Q: The target is a bacterial RelE/ParE family toxin from a type II toxin-antitoxin system.

Its sequence: MRVFLNKWFCRWTKDERVPAATIWAVAEEVVAGNVEADLGGLLFKKRIPRQGEGKRSGYRVLVGFQKQGSNRVVFLYAFSKNQQANITTKERKALQLVAQAFLEATSEQLGQLLLKKEYMEIFENERDS

The starting 64-residue minibinder: QKALKAAKSDDSFEAQKAFLKVAIEVLELVQKNPKLTFDEIFELLIKAFKEADEEEEEEEAKKQ

Predicted complex (target, then binder):
């Protein structure tokens, strides 16, 4: 399993102080099929508990995953219910397009995304450096 | 400096909304052009996000 964040999601995790270990654990749950919703088009919805908050006030994250092939999990978008009640149909379809593009990208195309810092890879044992 | 931290949190969500706006623009192009290949769609996404990054860099440079 390889786990990736787009740069805007990565910025969000830093601002909201969501640890990389939490993101990795969510990716493991998505791979296992433990999700809030399967939205189709390789896109899944998952909840993350917000620190000091109940599950109902936690974050929702949109995650791309394809069961067969590259074994990639990509985190694309996050919101709380205070920011947004739900994603629109246009937003969902756009996220599905991005998820498909990322998950079907060649190793060379993925390398370009990482080199340009449009996406970042995280690892299971990322600890404070 | 507490107001700065609150503005920072709103900025990260607004940056994600800006990302979605760019992705929706590419989606609309793809829907209008059903003959586009995967590689062409990938390049459209890369170009669109690169242009958004350049605008962000210009704004940061003005802070100097």
């Amino acid at each position: 399993m390889r786990v990736f964040l787009n740069k805007w999601f990565c910025r969000w995790t830093k601002d909201e102080r969501v640890p990389a270990a939490t993101i990795w654990a969510v990716a493991e749950e998505v791979v296992a099929g433990n999700v809030e919703a399967d939205l189709g088009g390789l896109l899944f919805k998952k909840r993350i508990p917000r620190q000091g908050e109940g599950k109902r006030s936690g974050y929702r994250v949109l995650v791309g995953f394809q069961k067969q092939g590259s074994n990639r999990v990509v985190f694309l978008y996050a919101f709380s219910k205070n920011q947004q009640a739900n994603i629109t149909t246009k937003e969902r379809k756009a996220l599905q397009l991005v998820a498909q593009a990322f998950l079907e990208a060649t190793s060379e195309q993925l390398g370009q995304l990482l080199l340009k810092k449009e996406y970042m890879e995280i690892f299971e044992n990322e600890r404070d450096s | 400096q507490k107001a700065l931290k609150a503005a920072k949190s709103d900025d990260s969500f607004e940056a994600q909304k800006a990302f979605l706006k760019v992705a929706i623009e590419v989606l609309e192009l793809v829907q209008k052009n059903p003959k586009l290949t995967f590689d062409e769609i990938f390049e459209l996404l890369i170009k669109a996000f690169k242009e958004a990054d350049e605008e962000e860099e210009e704004e940061e440079a003005k802070k100097q």

Where does the binder sit?

A: Its helices 2 and 3 cover a hydrophobic surface around target W8, Y77, L95, V98 and L113, bordered by charged residues. All structures and binding effects here come from computation, not measurement.

Q: What about E28→F/D53→P in the binder?

A: E28 and D53 form salt bridges with target K90 and K7, respectively. This candidate scores far below the start and has no reliable pose. Both charges vanish, and proline probably disrupts helix 3.

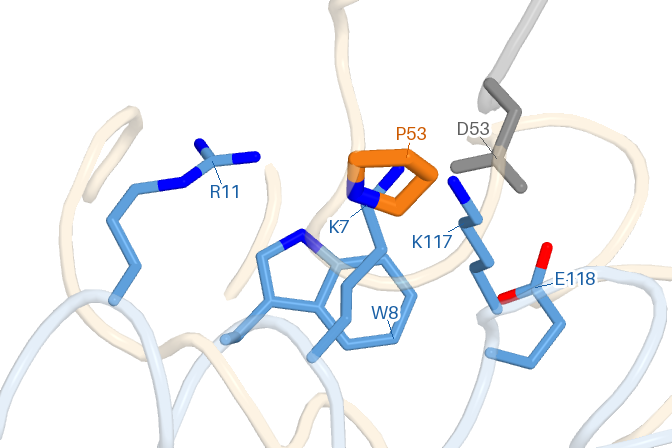
D53→P on the earlier pose near target K7 and E118, with the old side chain gray, the new orange and target residues blue. The close-ups each come from a single predicted structure, whose polar contacts are dashed; a bond that most other predictions lack is treated as absent in the text.

Q: And I46→Y/D53→S?

A: In helix 3, I46 touches target L113, while D53 pairs with target K7 but lies near the like-charged E118. The pair is computed to be favorable and becomes the running best. Y46 spans target Q112, L113 and K116, and S53 hydrogen-bonds to K7. Broader packing, less repulsion or both may help.

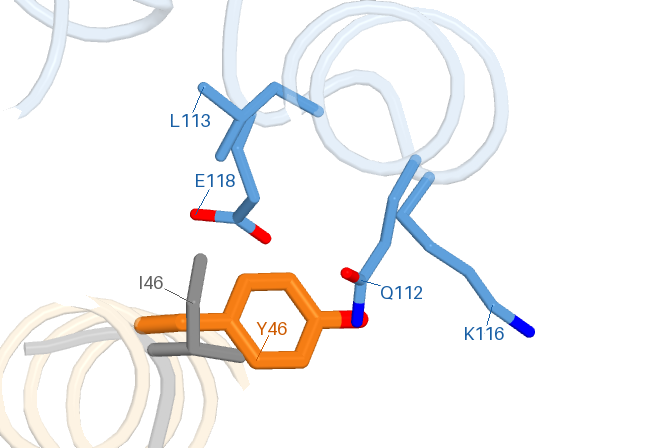
I46→Y beside target Q112, L113 and K116.

Q: How about Q16→V/K17→F/L20→N/F38→A?

A: Q16 nestles among target aromatics and hydrogen-bonds to the target's A78 backbone. K17 grazes target Y77, L20 meets target Y77, E91 and L95, and F38 covers target A101, E104 and A105. The candidate underperforms badly in silico. It cannot be placed confidently, perhaps because several anchors change at once.

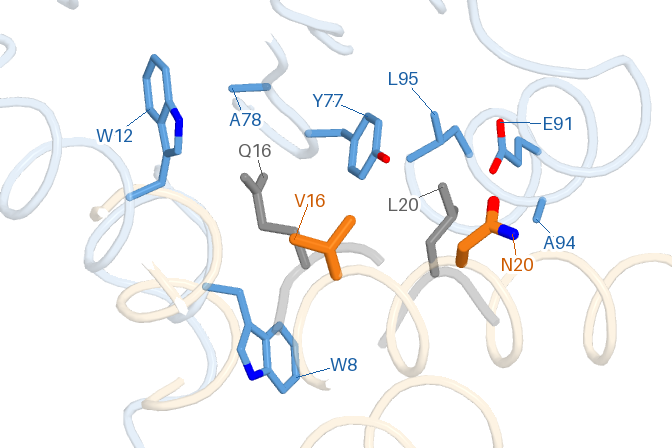
Q16→V/L20→N on the earlier pose near target W8, Y77 and L95.

Q: What does A3→H/K50→L do?

A: A3 has no lasting contact, and K50 only brushes target E118. This is a better predicted binder, so both swaps stay. H3 remains off the interface, while L50 rests against target K116, plausibly using lysine's hydrocarbon stem.

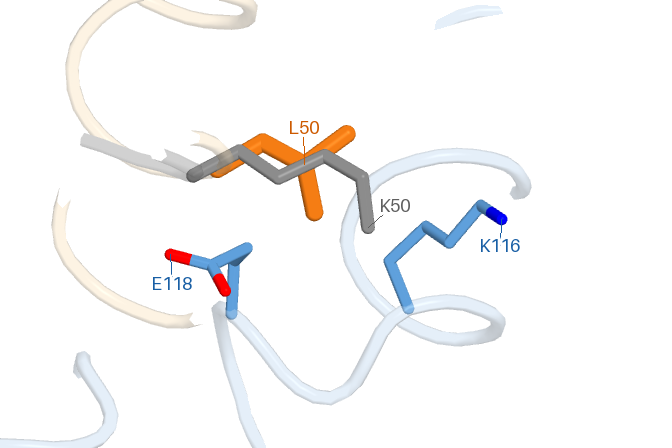
K50→L beside target K116 and E118.

Q: And F49→S/K63→A?

A: F49 lies against target W8 and V98; K63 has no steady partner. The result scores below the running best. S49 still touches target W8 and hydrogen-bonds to E118, but binder L50 loses target K116. Reduced packing may outweigh the new bond.

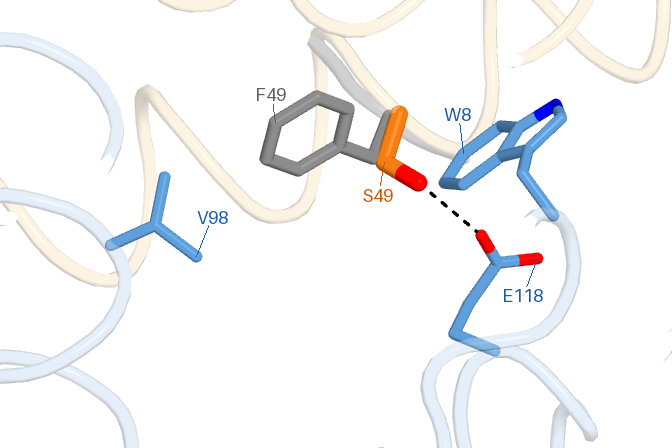
F49→S among target W8, V98 and E118.

Q: What about K5→P/F49→S?

A: K5, in helix 1, is off the interface, and F49 again starts on target W8 and V98. The combination is computed to be unfavorable. S49 bonds to target E118 as before; losing the ring or putting proline in a helix could be responsible.

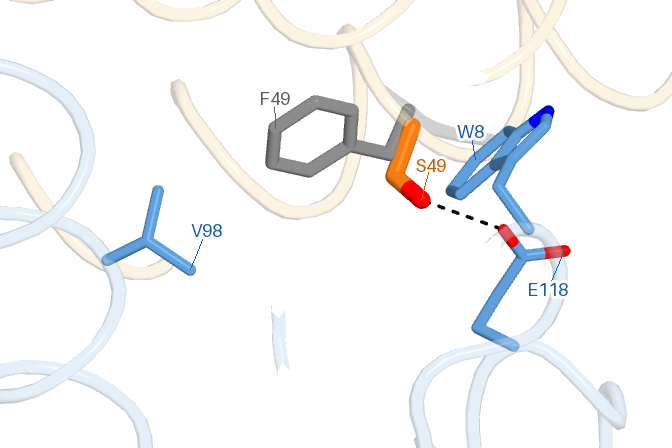
F49→S with target W8, V98 and E118.

Q: How does S9→R/E28→W fare?

A: Loop residue S9 has no regular contact, while E28 pairs with target K90. This is a far poorer predicted binder, without a trustworthy pose. Both candidates that make E28 aromatic fare badly, suggesting its salt bridge matters, though neither isolates it.

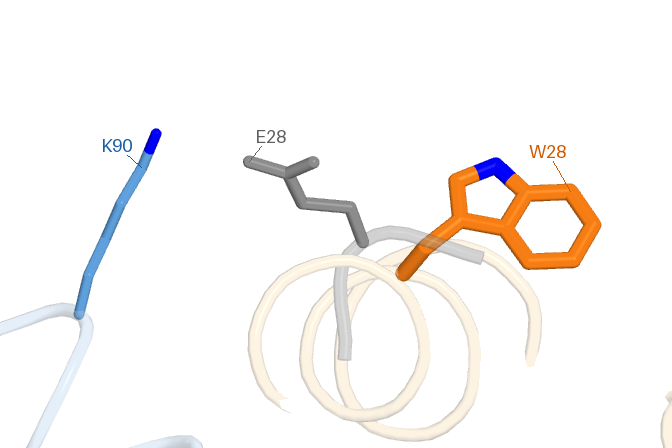
E28→W on the earlier pose beside target K90.

Q: And V26→W/F42→L?

A: V26 skims target L97, and F42 sits among target A101, A105, Q109 and L113. The candidate scores far below the running best. W26 adds little, L42 retains only A101, and binder I41, L45 and F49 each lose a contact. The ring may seat helix 3.

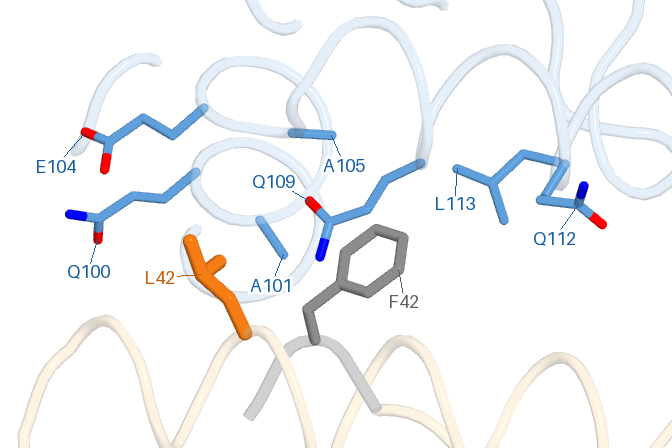
F42→L near target A101, A105, Q109 and L113.

Q: What happens with A23→Q/D39→H?

A: A23 lightly touches target A94 and V98; D39 hydrogen-bonds to target Q109. These swaps are computed to be strongly unfavorable. Q23 presses on V98, H39 only grazes Q109, and contacts shift along both helices. Crowding or the lost bond might explain it.

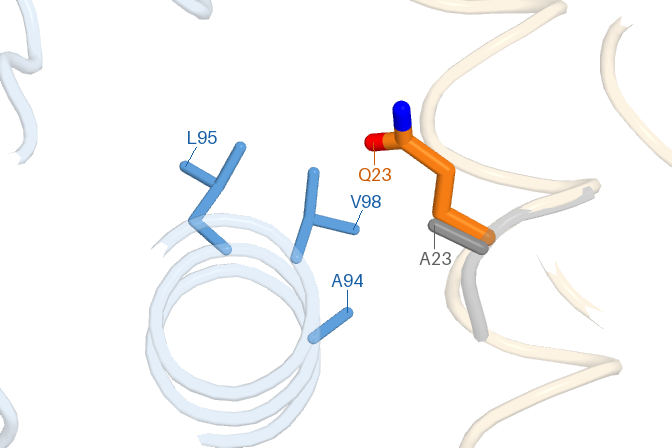
A23→Q facing target A94, L95 and V98.

Q: And L20→H/D39→H?

A: L20 rests on target Y77, E91 and L95, and D39 bonds to target Q109. The pair greatly underperforms in silico, leaving the pose uncertain. Polar histidine may suit leucine's greasy niche poorly, though D39→H is also suspect.

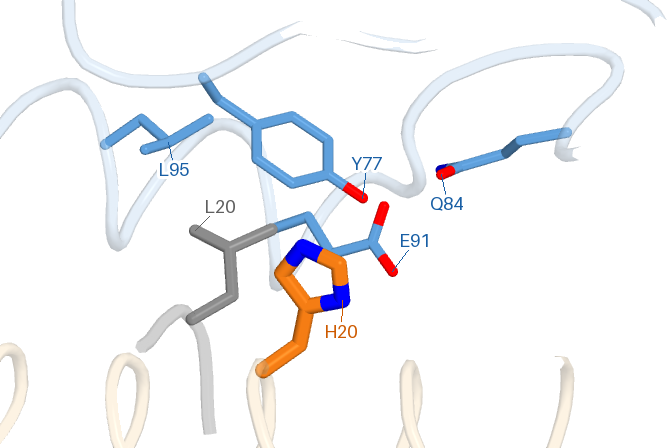
L20→H near target Y77, E91 and L95.

Q: What about D10→L/F38→K/F49→S/E56→I?

A: D10 has no steady contact. F38 covers target A101, E104 and A105, F49 meets target W8 and V98, and E56 pairs with target R11. The candidate scores above the running best and replaces it.

L10's backbone bonds to target R11, K38 lies against target E104, and S49 bonds to target E118. Binder I56 and A15 now cover target W8, while binder E60 pairs with R11. That compensation may be why F49→S is tolerated here.

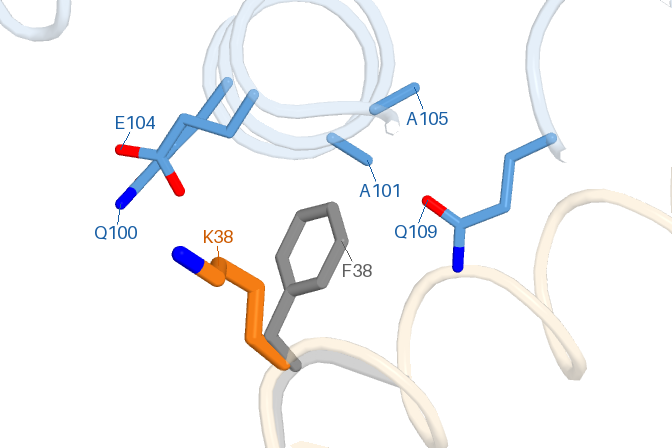
F38→K beside target A101, E104 and A105.

Q: And L20→V/A52→L/E55→S/A61→R?

A: Only L20 has steady contacts, with target Y77, E91 and L95. This set outperforms the running best in silico and is carried forward. The smaller, still hydrophobic V20 keeps those partners, and L52 brushes target W8. Binder E57 gains a salt bridge to target K7, while binder K17 loses one to target E91. No single swap can take the credit.

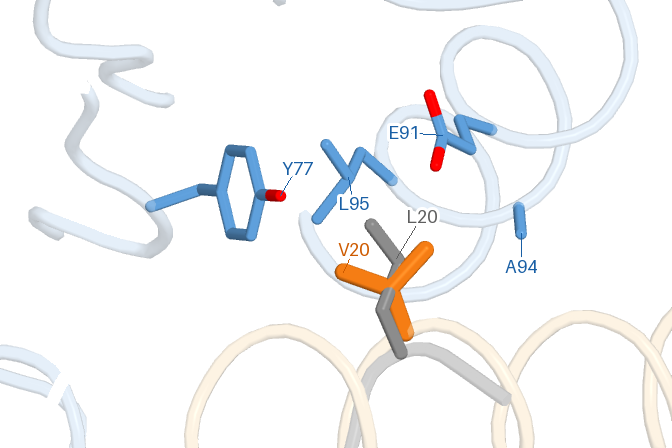
L20→V among target Y77, E91 and L95.

Q: How about Q16→Y/K38→Y?

A: Q16 fits among target W8, F9, W12 and Y77, bonding to the A78 backbone; K38 touches target E104. The result is a much poorer predicted binder with no dependable pose. Tyrosine may be too bulky to reproduce glutamine's fit.

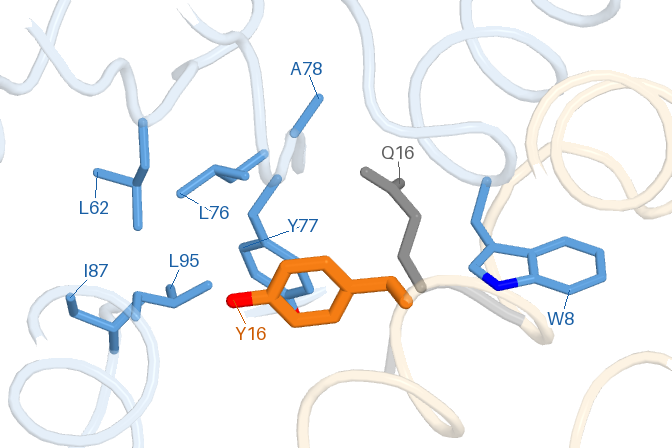
Q16→Y on the earlier pose near target W8, Y77 and A78.

Q: And K38→Y/I56→E?

A: K38 contacts target E104, and I56 target W8. This candidate scores below the running best. Y38 bonds to target Q100, and E56 to target W8 and R11, but binder E57 and E60 lose their salt bridges. The clustered acids may compete.

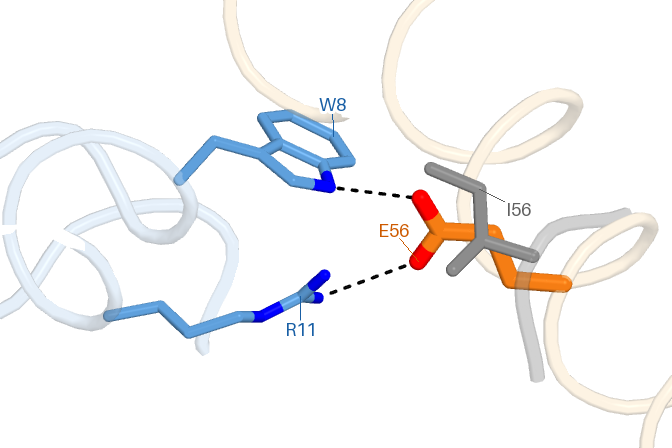
I56→E beside target W8 and R11.

Q: What does A15→F/Y46→F do?

A: A15 touches target W8; Y46 spans target Q112, L113 and K116. Predicted binding is about level, so the running best stays. F15 also reaches target R11, and F46 keeps tyrosine's partners, suggesting the hydroxyl is dispensable.

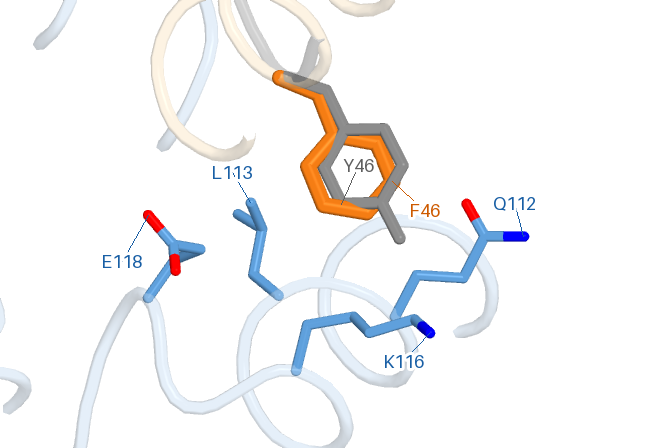
Y46→F beside target Q112, L113 and K116.

Q: And S12→Y/S53→F/I56→Y/E60→D?

A: S12 hydrogen-bonds to target D15, and S53 to target K7 and E118. I56 touches target W8, and E60 pairs with target R11. The set underperforms in silico. The new rings all meet W8, and D60 pairs with K7 and R11, but the serines' bonds and binder E57's salt bridge disappear. Added bulk apparently cannot replace them.

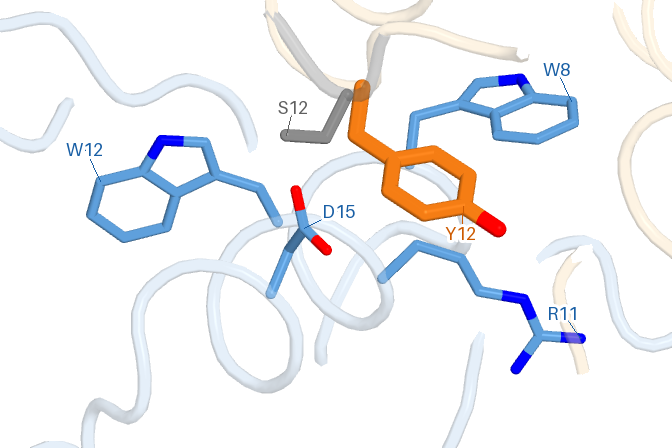
S12→Y near target W8, R11, W12 and D15.

Q: Which design comes out best overall?

A: The one completed by L20→V/A52→L/E55→S/A61→R. It is a far better predicted binder than the start, with a confidently modelled interface.

Its sequence: QKHLKAAKSLDSFEAQKAFVKVAIEVLELVQKNPKLTKDEIFELLYKASLELSESIEEEERKKQ

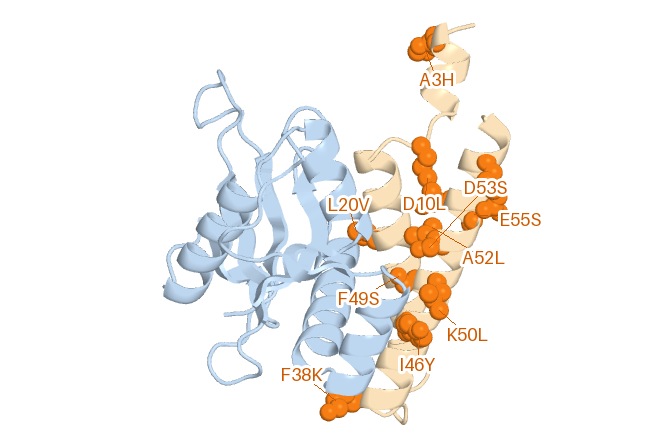
The final complex, target pale blue and binder pale orange, with side chains changed from the start as orange spheres.

Q: What does this target want from a binder?

A: Swaps come in groups, so individual preferences are inferred. On helix 2, the predictions favor small, polar S12 against target D15, glutamine at 16 to reach the target backbone, an aliphatic residue at 20, a small one at 23, and acidic E28 opposite target K90. Binder F13, F19, I24 and L27 supply further packing, though alternatives are untested.

On helix 3, they favor D39's hydrogen bond, aromatics at 42 and 46 around target L113, leucine at 50, and serine at 53 between target K7 and E118. Target W8 appears to want hydrophobic cover, from binder F49 or I56, with nearby binder acids meeting target K7 and R11.

They disfavor candidates with proline in a helix, aromatics at 16 or 28, polar residues at 20, a smaller side chain at 42, or rings in place of the hydrogen-bonding serines.